Side-chain requirements for a nanobody against a Dyella DUF2188 protein

A surface that mixes exposed hydrophobic groups with charged ones poses a double problem: a binder must cover the first closely while leaving the second paired or solvated. The site considered here, on a DUF2188 domain-containing protein from Dyella, is of this kind. All structures and outcomes below come from computational prediction, and none from experiment.

Target sequence: MKSVYSICERDGRQWCITLGQRLVRSQLCPAVAIKLARHLAREHHDSTGVPSRVEFLGGEMPIVLGSYGVQ

Starting nanobody (VHH): DVQLVESGGGLVQPGGSLRLSCAASGFISSNNIEGWFRQAPGKEREFIGAITTKPLNTFYAVSEKGRFTISRDNSKNTLYLQMNSLRPEDTAVYYCAALNFSSARGKISVYWGQGTLVTVSS

Computed backbone of the complex, before any changes:
Amino acid sequence: MKSVYSICERDGRQWCITLGQRLVRSQLCPAVAIKLARHLAREHHDSTGVPSRVEFLGGEMPIVLGSYGVQ
Amino acid sequence: DVQLVESGGGLVQPGGSLRLSCAASGFISSNNIEGWFRQAPGKEREFIGAITTKPLNTFYAVSEKGRFTISRDNSKNTLYLQMNSLRPEDTAVYYCAALNFSSARGKISVYWGQGTLVTVSS
């Protein structure tokens, strides 16, 4: 099992962070979205031991921007 | 459209240093995010670090903390990766990427360079 925090742009709005299908945060500027998503993924791994990562979903394929634990 | 060209790769001995450059041409928005990635033979592409502009921030993969530094020269539209204390495990093709918002497209476009080979070996 692993946790994937996804960063995406929605409906012309600023950036958002999801965990699976659940919206975690919205209306973030890009720098804050990256910083917060990395913080959340690291804390998720630190508190549960579950491998966690951050993916950006704006391109053809996900781009990993952080990885915590063995994937 | 944006074009990215990496340069500065080559053969370096363990413990050495190398600076990679990524020259960008075309329009780069102020909301651009630029990053460095690498891919060793038989492995998946690995995140090294990224830099944002507003606000100015840098992010690094945990494994690279303290050895690599990302910087940007806005007058030359060029991204840099300073790599120190190089190890054989750093041997890979290094890629730069730009996540560039295009008002004409109304969305972020992702651009990749062609890569520059870094070999760390005696």

Numbering is sequential along each chain and follows no antibody scheme. Residues belong to the binder unless assigned to the target.

At the start, CDR2 lies against a target helix, while CDR3 and several framework residues cover target strands. I33 of CDR1 spans both regions, touching target W15, P30 and I34. Each design is made from, and compared with, the best so far, called the parent.

1. F59N leaves predicted affinity about the same, and the parent is retained. In CDR2, F59 rests on target I34, K35 and R38, whereas asparagine finds no lasting partner. The binder shifts, bringing F37 onto target L65 and E44 into a salt bridge with target R53, which may compensate for the missing ring.

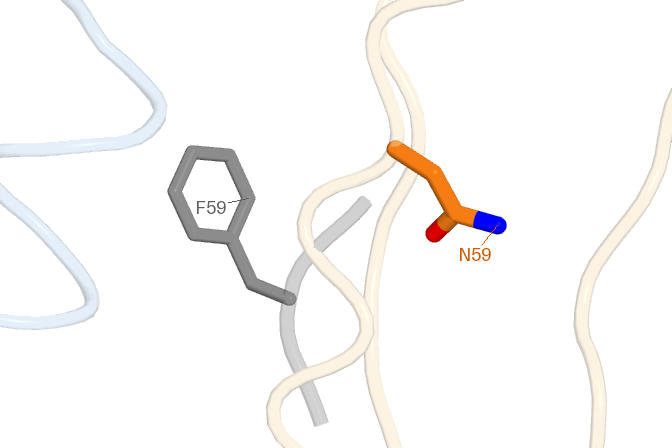
F59N, with the old binder laid onto the new pose, the old side chain gray and the new one orange; target residues, otherwise blue, are too distant to be drawn. In every panel, a dashed line is a polar contact in that particular model; the discussion ignores those that don't recur across predictions.

2. L99I/K107H comes out behind in the prediction. In CDR3, isoleucine keeps the leucine's contact with target F56 and adds target I63, while histidine loses the lysine's faint contact with target E9. I108 also leaves target W15. Either the altered branching or the reduced positive charge could be responsible.

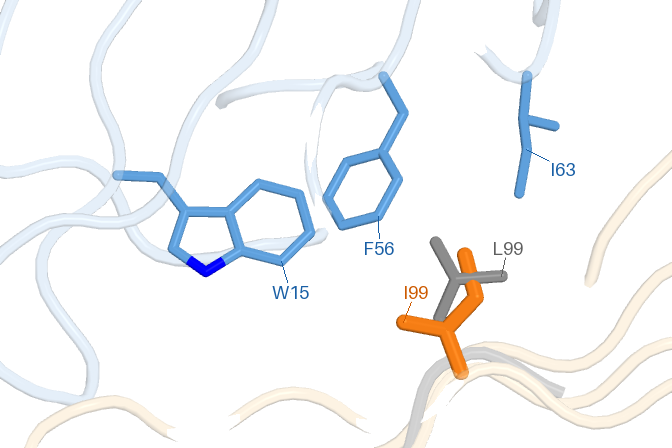
L99I with target W15, F56 and I63.

3. With S102R, predicted affinity increases, and this design becomes the parent. The CDR3 serine has no stable contact, but the longer arginine forms a salt bridge with target E9 and lies against target R13. N100 gains target W15, while I108 loses target W15 and F56. The new ion pair plausibly outweighs both these losses and the repulsion between the two arginines.

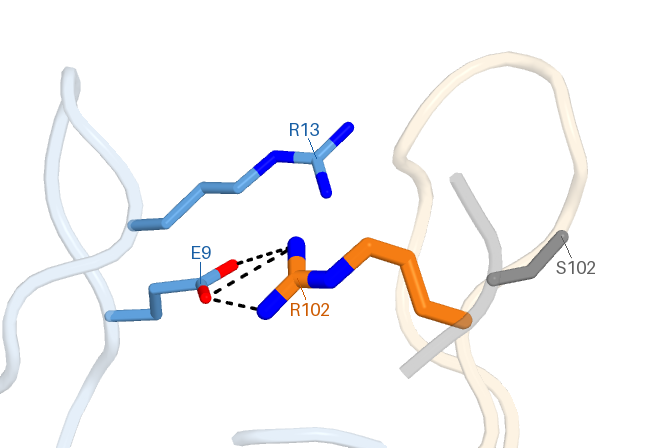
S102R with target E9 and R13.

4. N57D/L99F is expected to be a weaker binder. In CDR2, N57 only grazes target A31, whereas aspartate forms a salt bridge with target K35. F99 touches target I63 as well as target F56. However, the binder moves, separating I33 from target W15 and I34, and F47 from target V64. The new contacts apparently do not repay the disturbed packing.

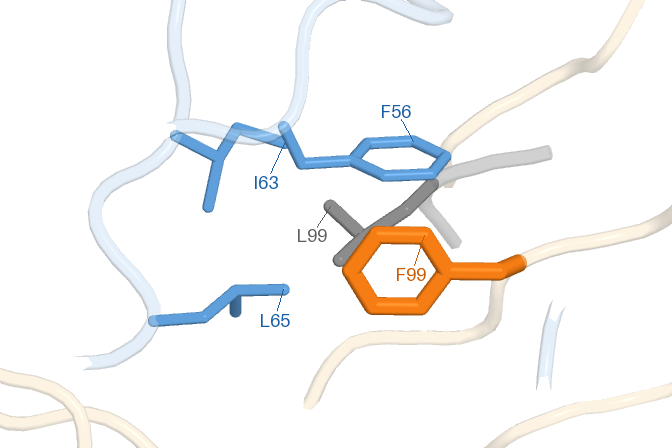
L99F with target F56, I63 and L65.

5. L99F alone gives a large predicted loss. The ring again reaches target F56 and I63, but R102 loses its salt bridge, N100 leaves target W15 and F47 leaves target V64. The extra bulk seems to displace other interactions. The milder loss in design 4 suggests that N57D offers some compensation in that setting.

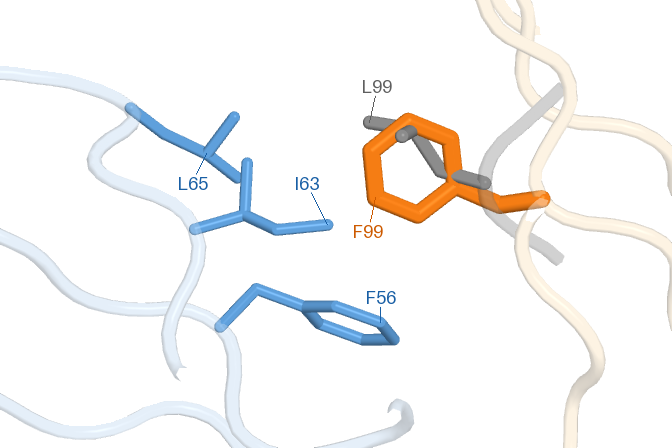
L99F beside target F56, I63 and L65.

6. E34L/S103T comes out ahead in the prediction, and both replacements join S102R in the parent. Neither position, in CDR1 and CDR3 respectively, contacts the target consistently before or after, although I108 regains target W15. An indirect effect on loop conformation is possible, but the contacts do not establish a cause or show which replacement matters.

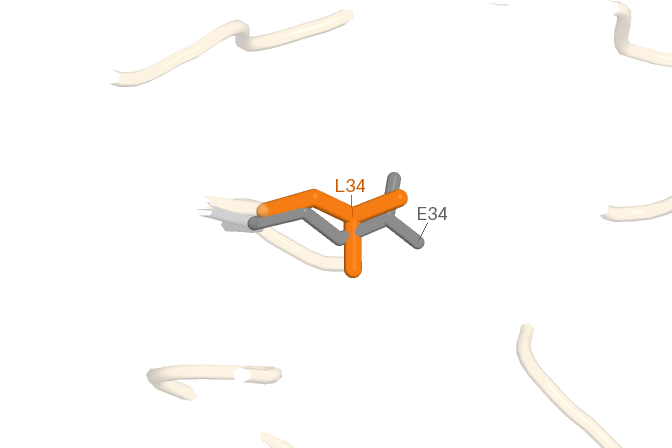
E34L, with no target residue near enough to be drawn.

7. When L99F is made in this new parent, predicted affinity decreases sharply. F99 adds target I63 to its contact with target F56, and F101 gains target W15 and P30. Yet R102 parts from target E9 and R13, and N100 from target W15. As in design 5, the larger side chain appears to rearrange CDR3 unfavorably.

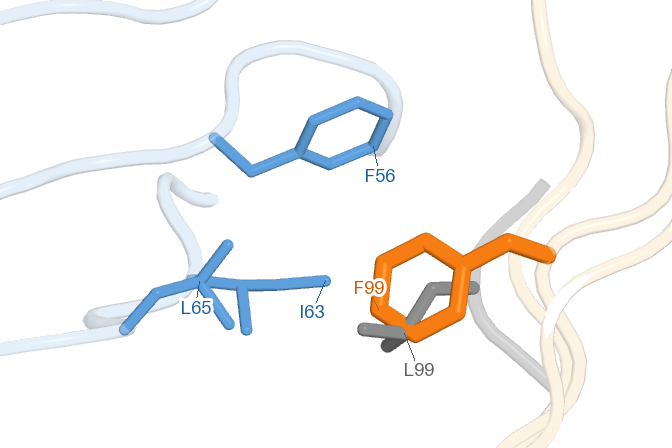
L99F shown with target F56, I63 and L65.

8. L99F/F101G falls far behind in the prediction. F99 keeps only the leucine's partner, target F56, and position 101 has no persistent contact in either parent or variant. The R102 salt bridge and the N100 contact with target W15 again disappear, so removing a nearby ring does not rescue phenylalanine at 99.

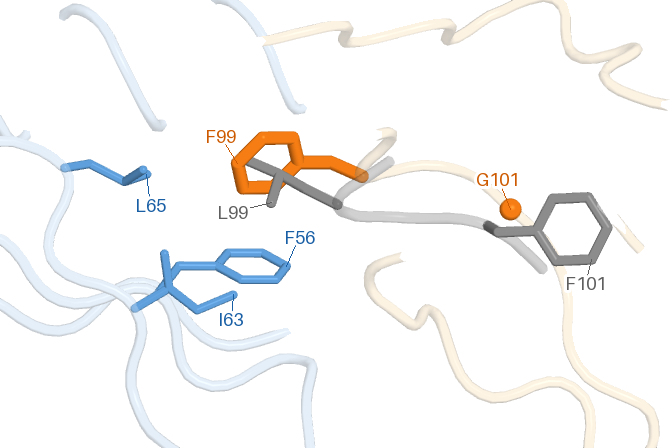
L99F/F101G with target F56, I63 and L65.

9. N57D/S109P is expected to be a much weaker binder. Position 57 trades a marginal contact with target A31 for one with target K35, this time without a salt bridge. In CDR3, proline loses the serine's light touch on target G58, and R102 no longer pairs with target E9. Proline may distort the loop, though this design cannot separate the two replacements.

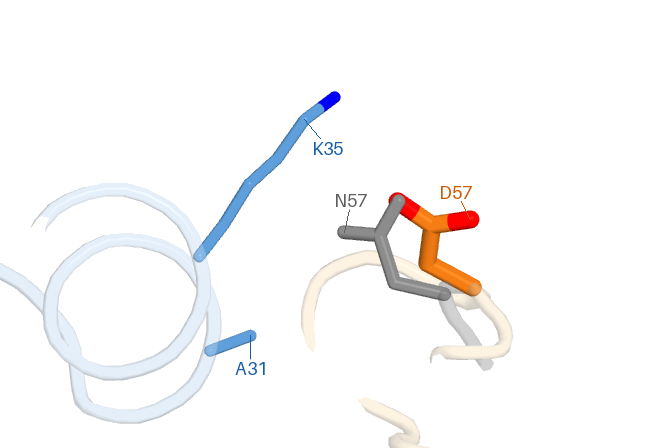
N57D with target A31 and K35.

10. T52S/L99F brings a large predicted loss. In the parent, T52 of CDR2 sits against target A31 and L99 against target F56. The variant cannot be placed reliably, so its contacts are unknown. Since L99F is very costly by itself, little can be concluded about serine at 52.

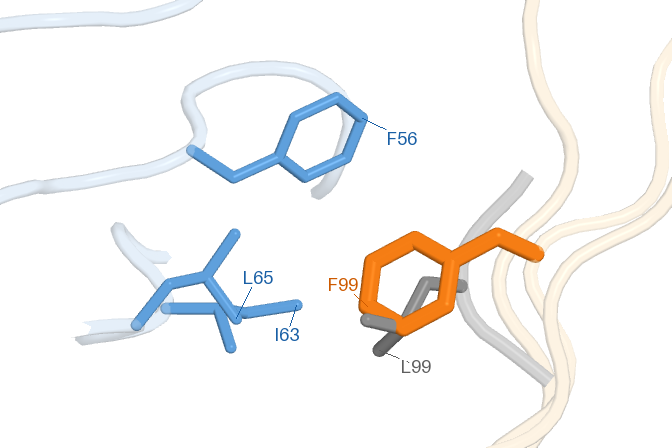
L99F near target F56, I63 and L65.

11. For T52D/L99R, predicted affinity decreases steeply. Again, no dependable binding arrangement emerges. Both replacements put a charge where the parent meets a nonpolar side chain, at target A31 and F56 respectively, so the cost of stripping water from unpaired charges is a plausible explanation.

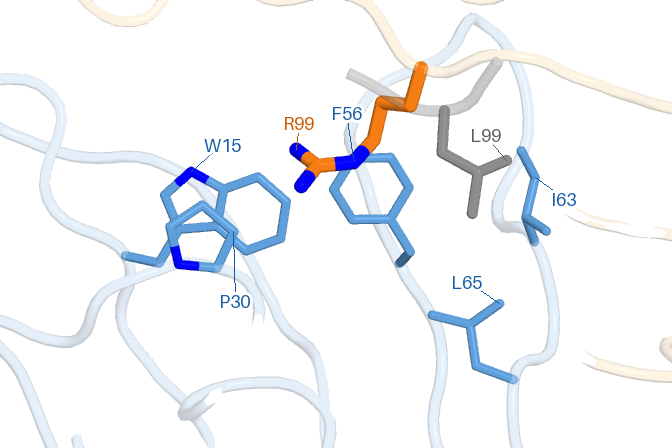
L99R, laid onto the earlier design's pose, with target W15, P30, F56, I63 and L65.

12. S109P on its own comes out far behind in the prediction. Proline sits more fully against target G58 than serine does, but N100 loses target W15, and I108 loses target E9 and W15, which F101 now touches instead. Proline restricts the backbone and lacks an amide hydrogen, so it may reshape CDR3. This replacement could suffice to explain design 9.

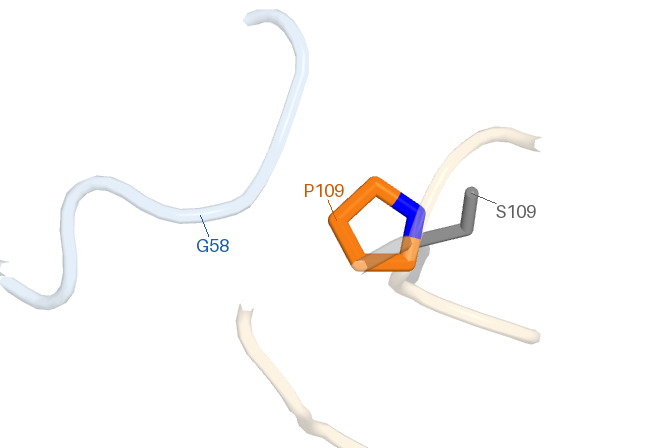
S109P with target G58.

13. A large predicted loss follows from I33L/I108N. Whereas I33 fits against target W15, P30 and I34, leucine only brushes target I34 and L65. Position 108 moves from target E9 and W15 to target W15, F56 and G58, placing a polar amide among aromatic rings. N100 and R102 also lose target contacts. Either replacement could be at fault.

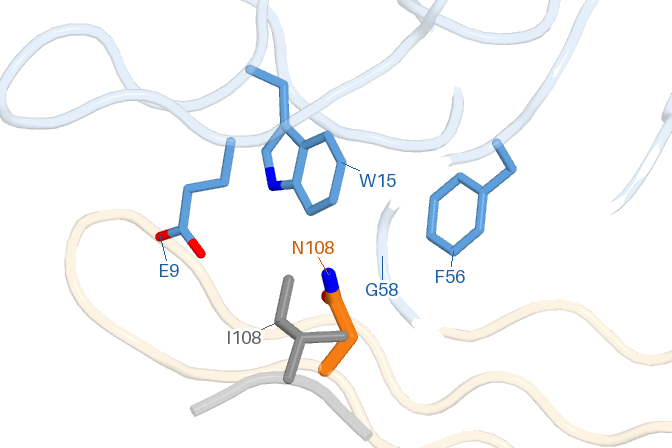
I108N with target E9, W15, F56 and G58.

14. I33V/L99I is expected to be a weaker binder. Valine, one carbon smaller, keeps target I34 but no longer reaches target W15 or P30. I99 retains target F56 and picks up target W15, which I108 loses. Reduced coverage at 33 may contribute, although L99I also appears in design 2 and is isolated in neither.

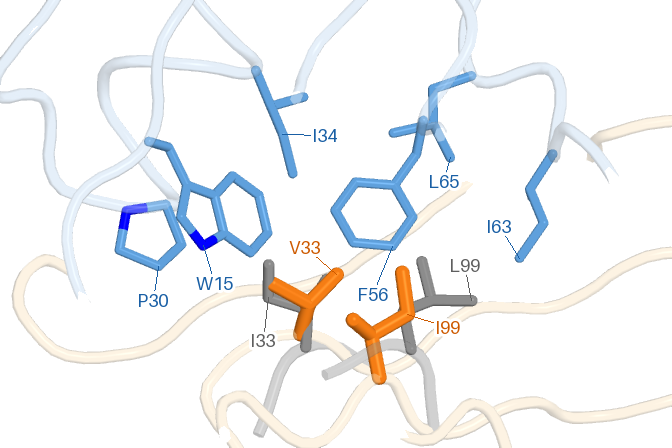
I33V/L99I with target W15, P30, I34, F56, I63 and L65.

15. With I33A, predicted affinity decreases. Alanine gives up target W15 and P30 and scarcely reaches target I34. R102 also slips off target R13, and I108 off target W15. This single replacement supports the inference that position 33 needs enough hydrophobic bulk to span helix and strand.

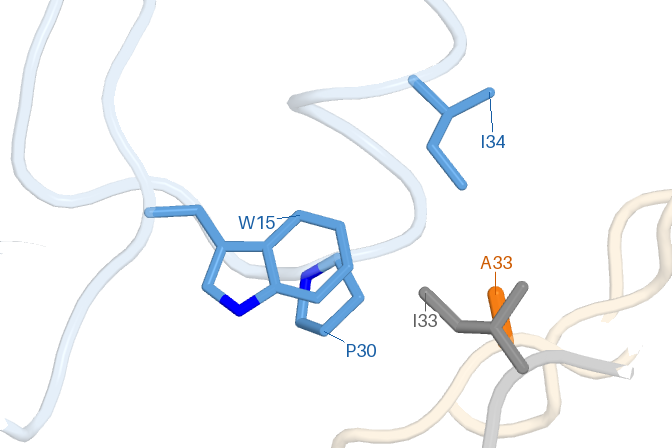
I33A with target W15, P30 and I34.

16. T52D produces a large predicted loss. Threonine lies against target A31, whereas aspartate only skims target P30 and A31. The binder shifts, and I33, P55 and F59 lose target I34, A31 and R38 respectively. A carboxylate seems poorly suited to this nonpolar part of the helix, even with L99 intact.

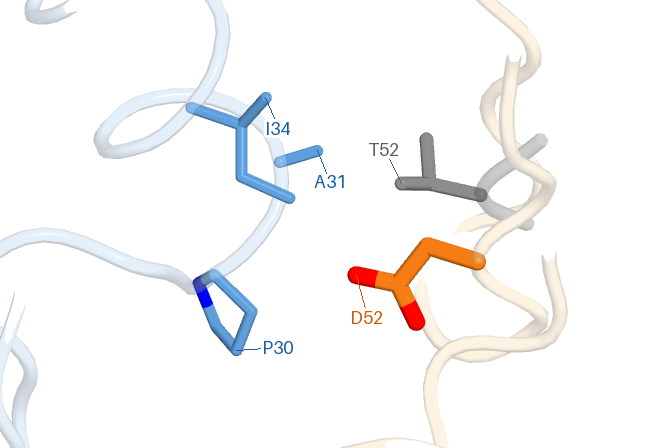
T52D with target P30, A31 and I34.

17. P55R/S109R is expected to be a much weaker binder. Arginine at 55 loses the CDR2 proline's contact with target A31, while R109, like serine, hardly meets target G58. T52, F59 and V62 lose target A31, R38 and Y68 respectively. Unlike R102, neither arginine forms a salt bridge, so their bulk and charge probably go uncompensated, though their separate effects are unresolved.

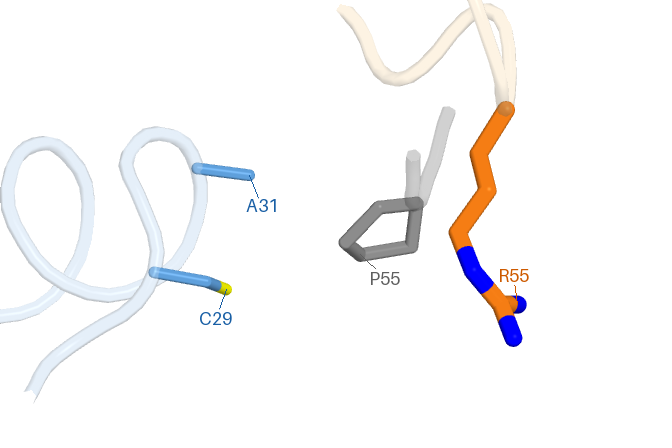
P55R with target C29 and A31.

The best design overall is design 6, which carries E34L/S102R/S103T. It comes out far ahead of the starting nanobody in the prediction, and its interface is modelled with confidence.

Final sequence: DVQLVESGGGLVQPGGSLRLSCAASGFISSNNILGWFRQAPGKEREFIGAITTKPLNTFYAVSEKGRFTISRDNSKNTLYLQMNSLRPEDTAVYYCAALNFRTARGKISVYWGQGTLVTVSS

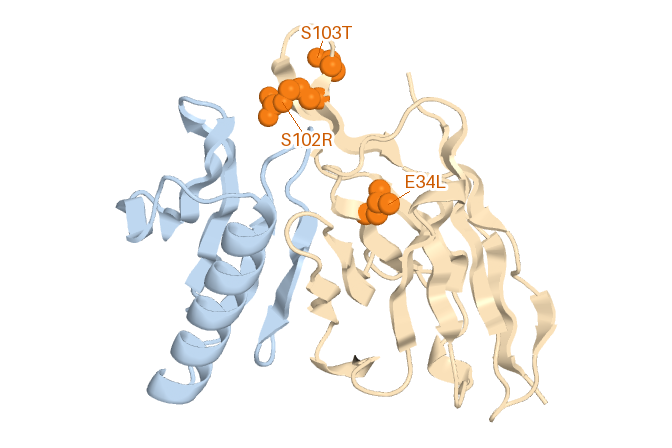
The final complex, with the target pale blue, the binder pale orange and the side chains of E34L/S102R/S103T as orange spheres.

The predictions favor a broad hydrophobic interface supplemented by a well-placed ion pair. On the helix, compact, uncharged T52 and P55 meet target A31, and the Y60 backbone hydrogen-bonds to target R38. F59 also lies there but appears replaceable. On the strands, framework F37, F47, V62 and W112 cover target I63, V64, L65 and Y68, although none of these positions is varied. N100, I108 and V110 add contacts from CDR3.

The preferred side chains are isoleucine at 33 to span target W15, P30 and I34, leucine at 99 against target F56, and arginine at 102 to pair with target E9. L34 and T103 are favored as a pair, despite lacking stable target contacts. The predictions argue against phenylalanine at 99, aspartate at 52, proline at 109 and truncation to alanine at 33. At this site, an extra local contact is not expected to help when it displaces the surrounding packing or the salt bridge.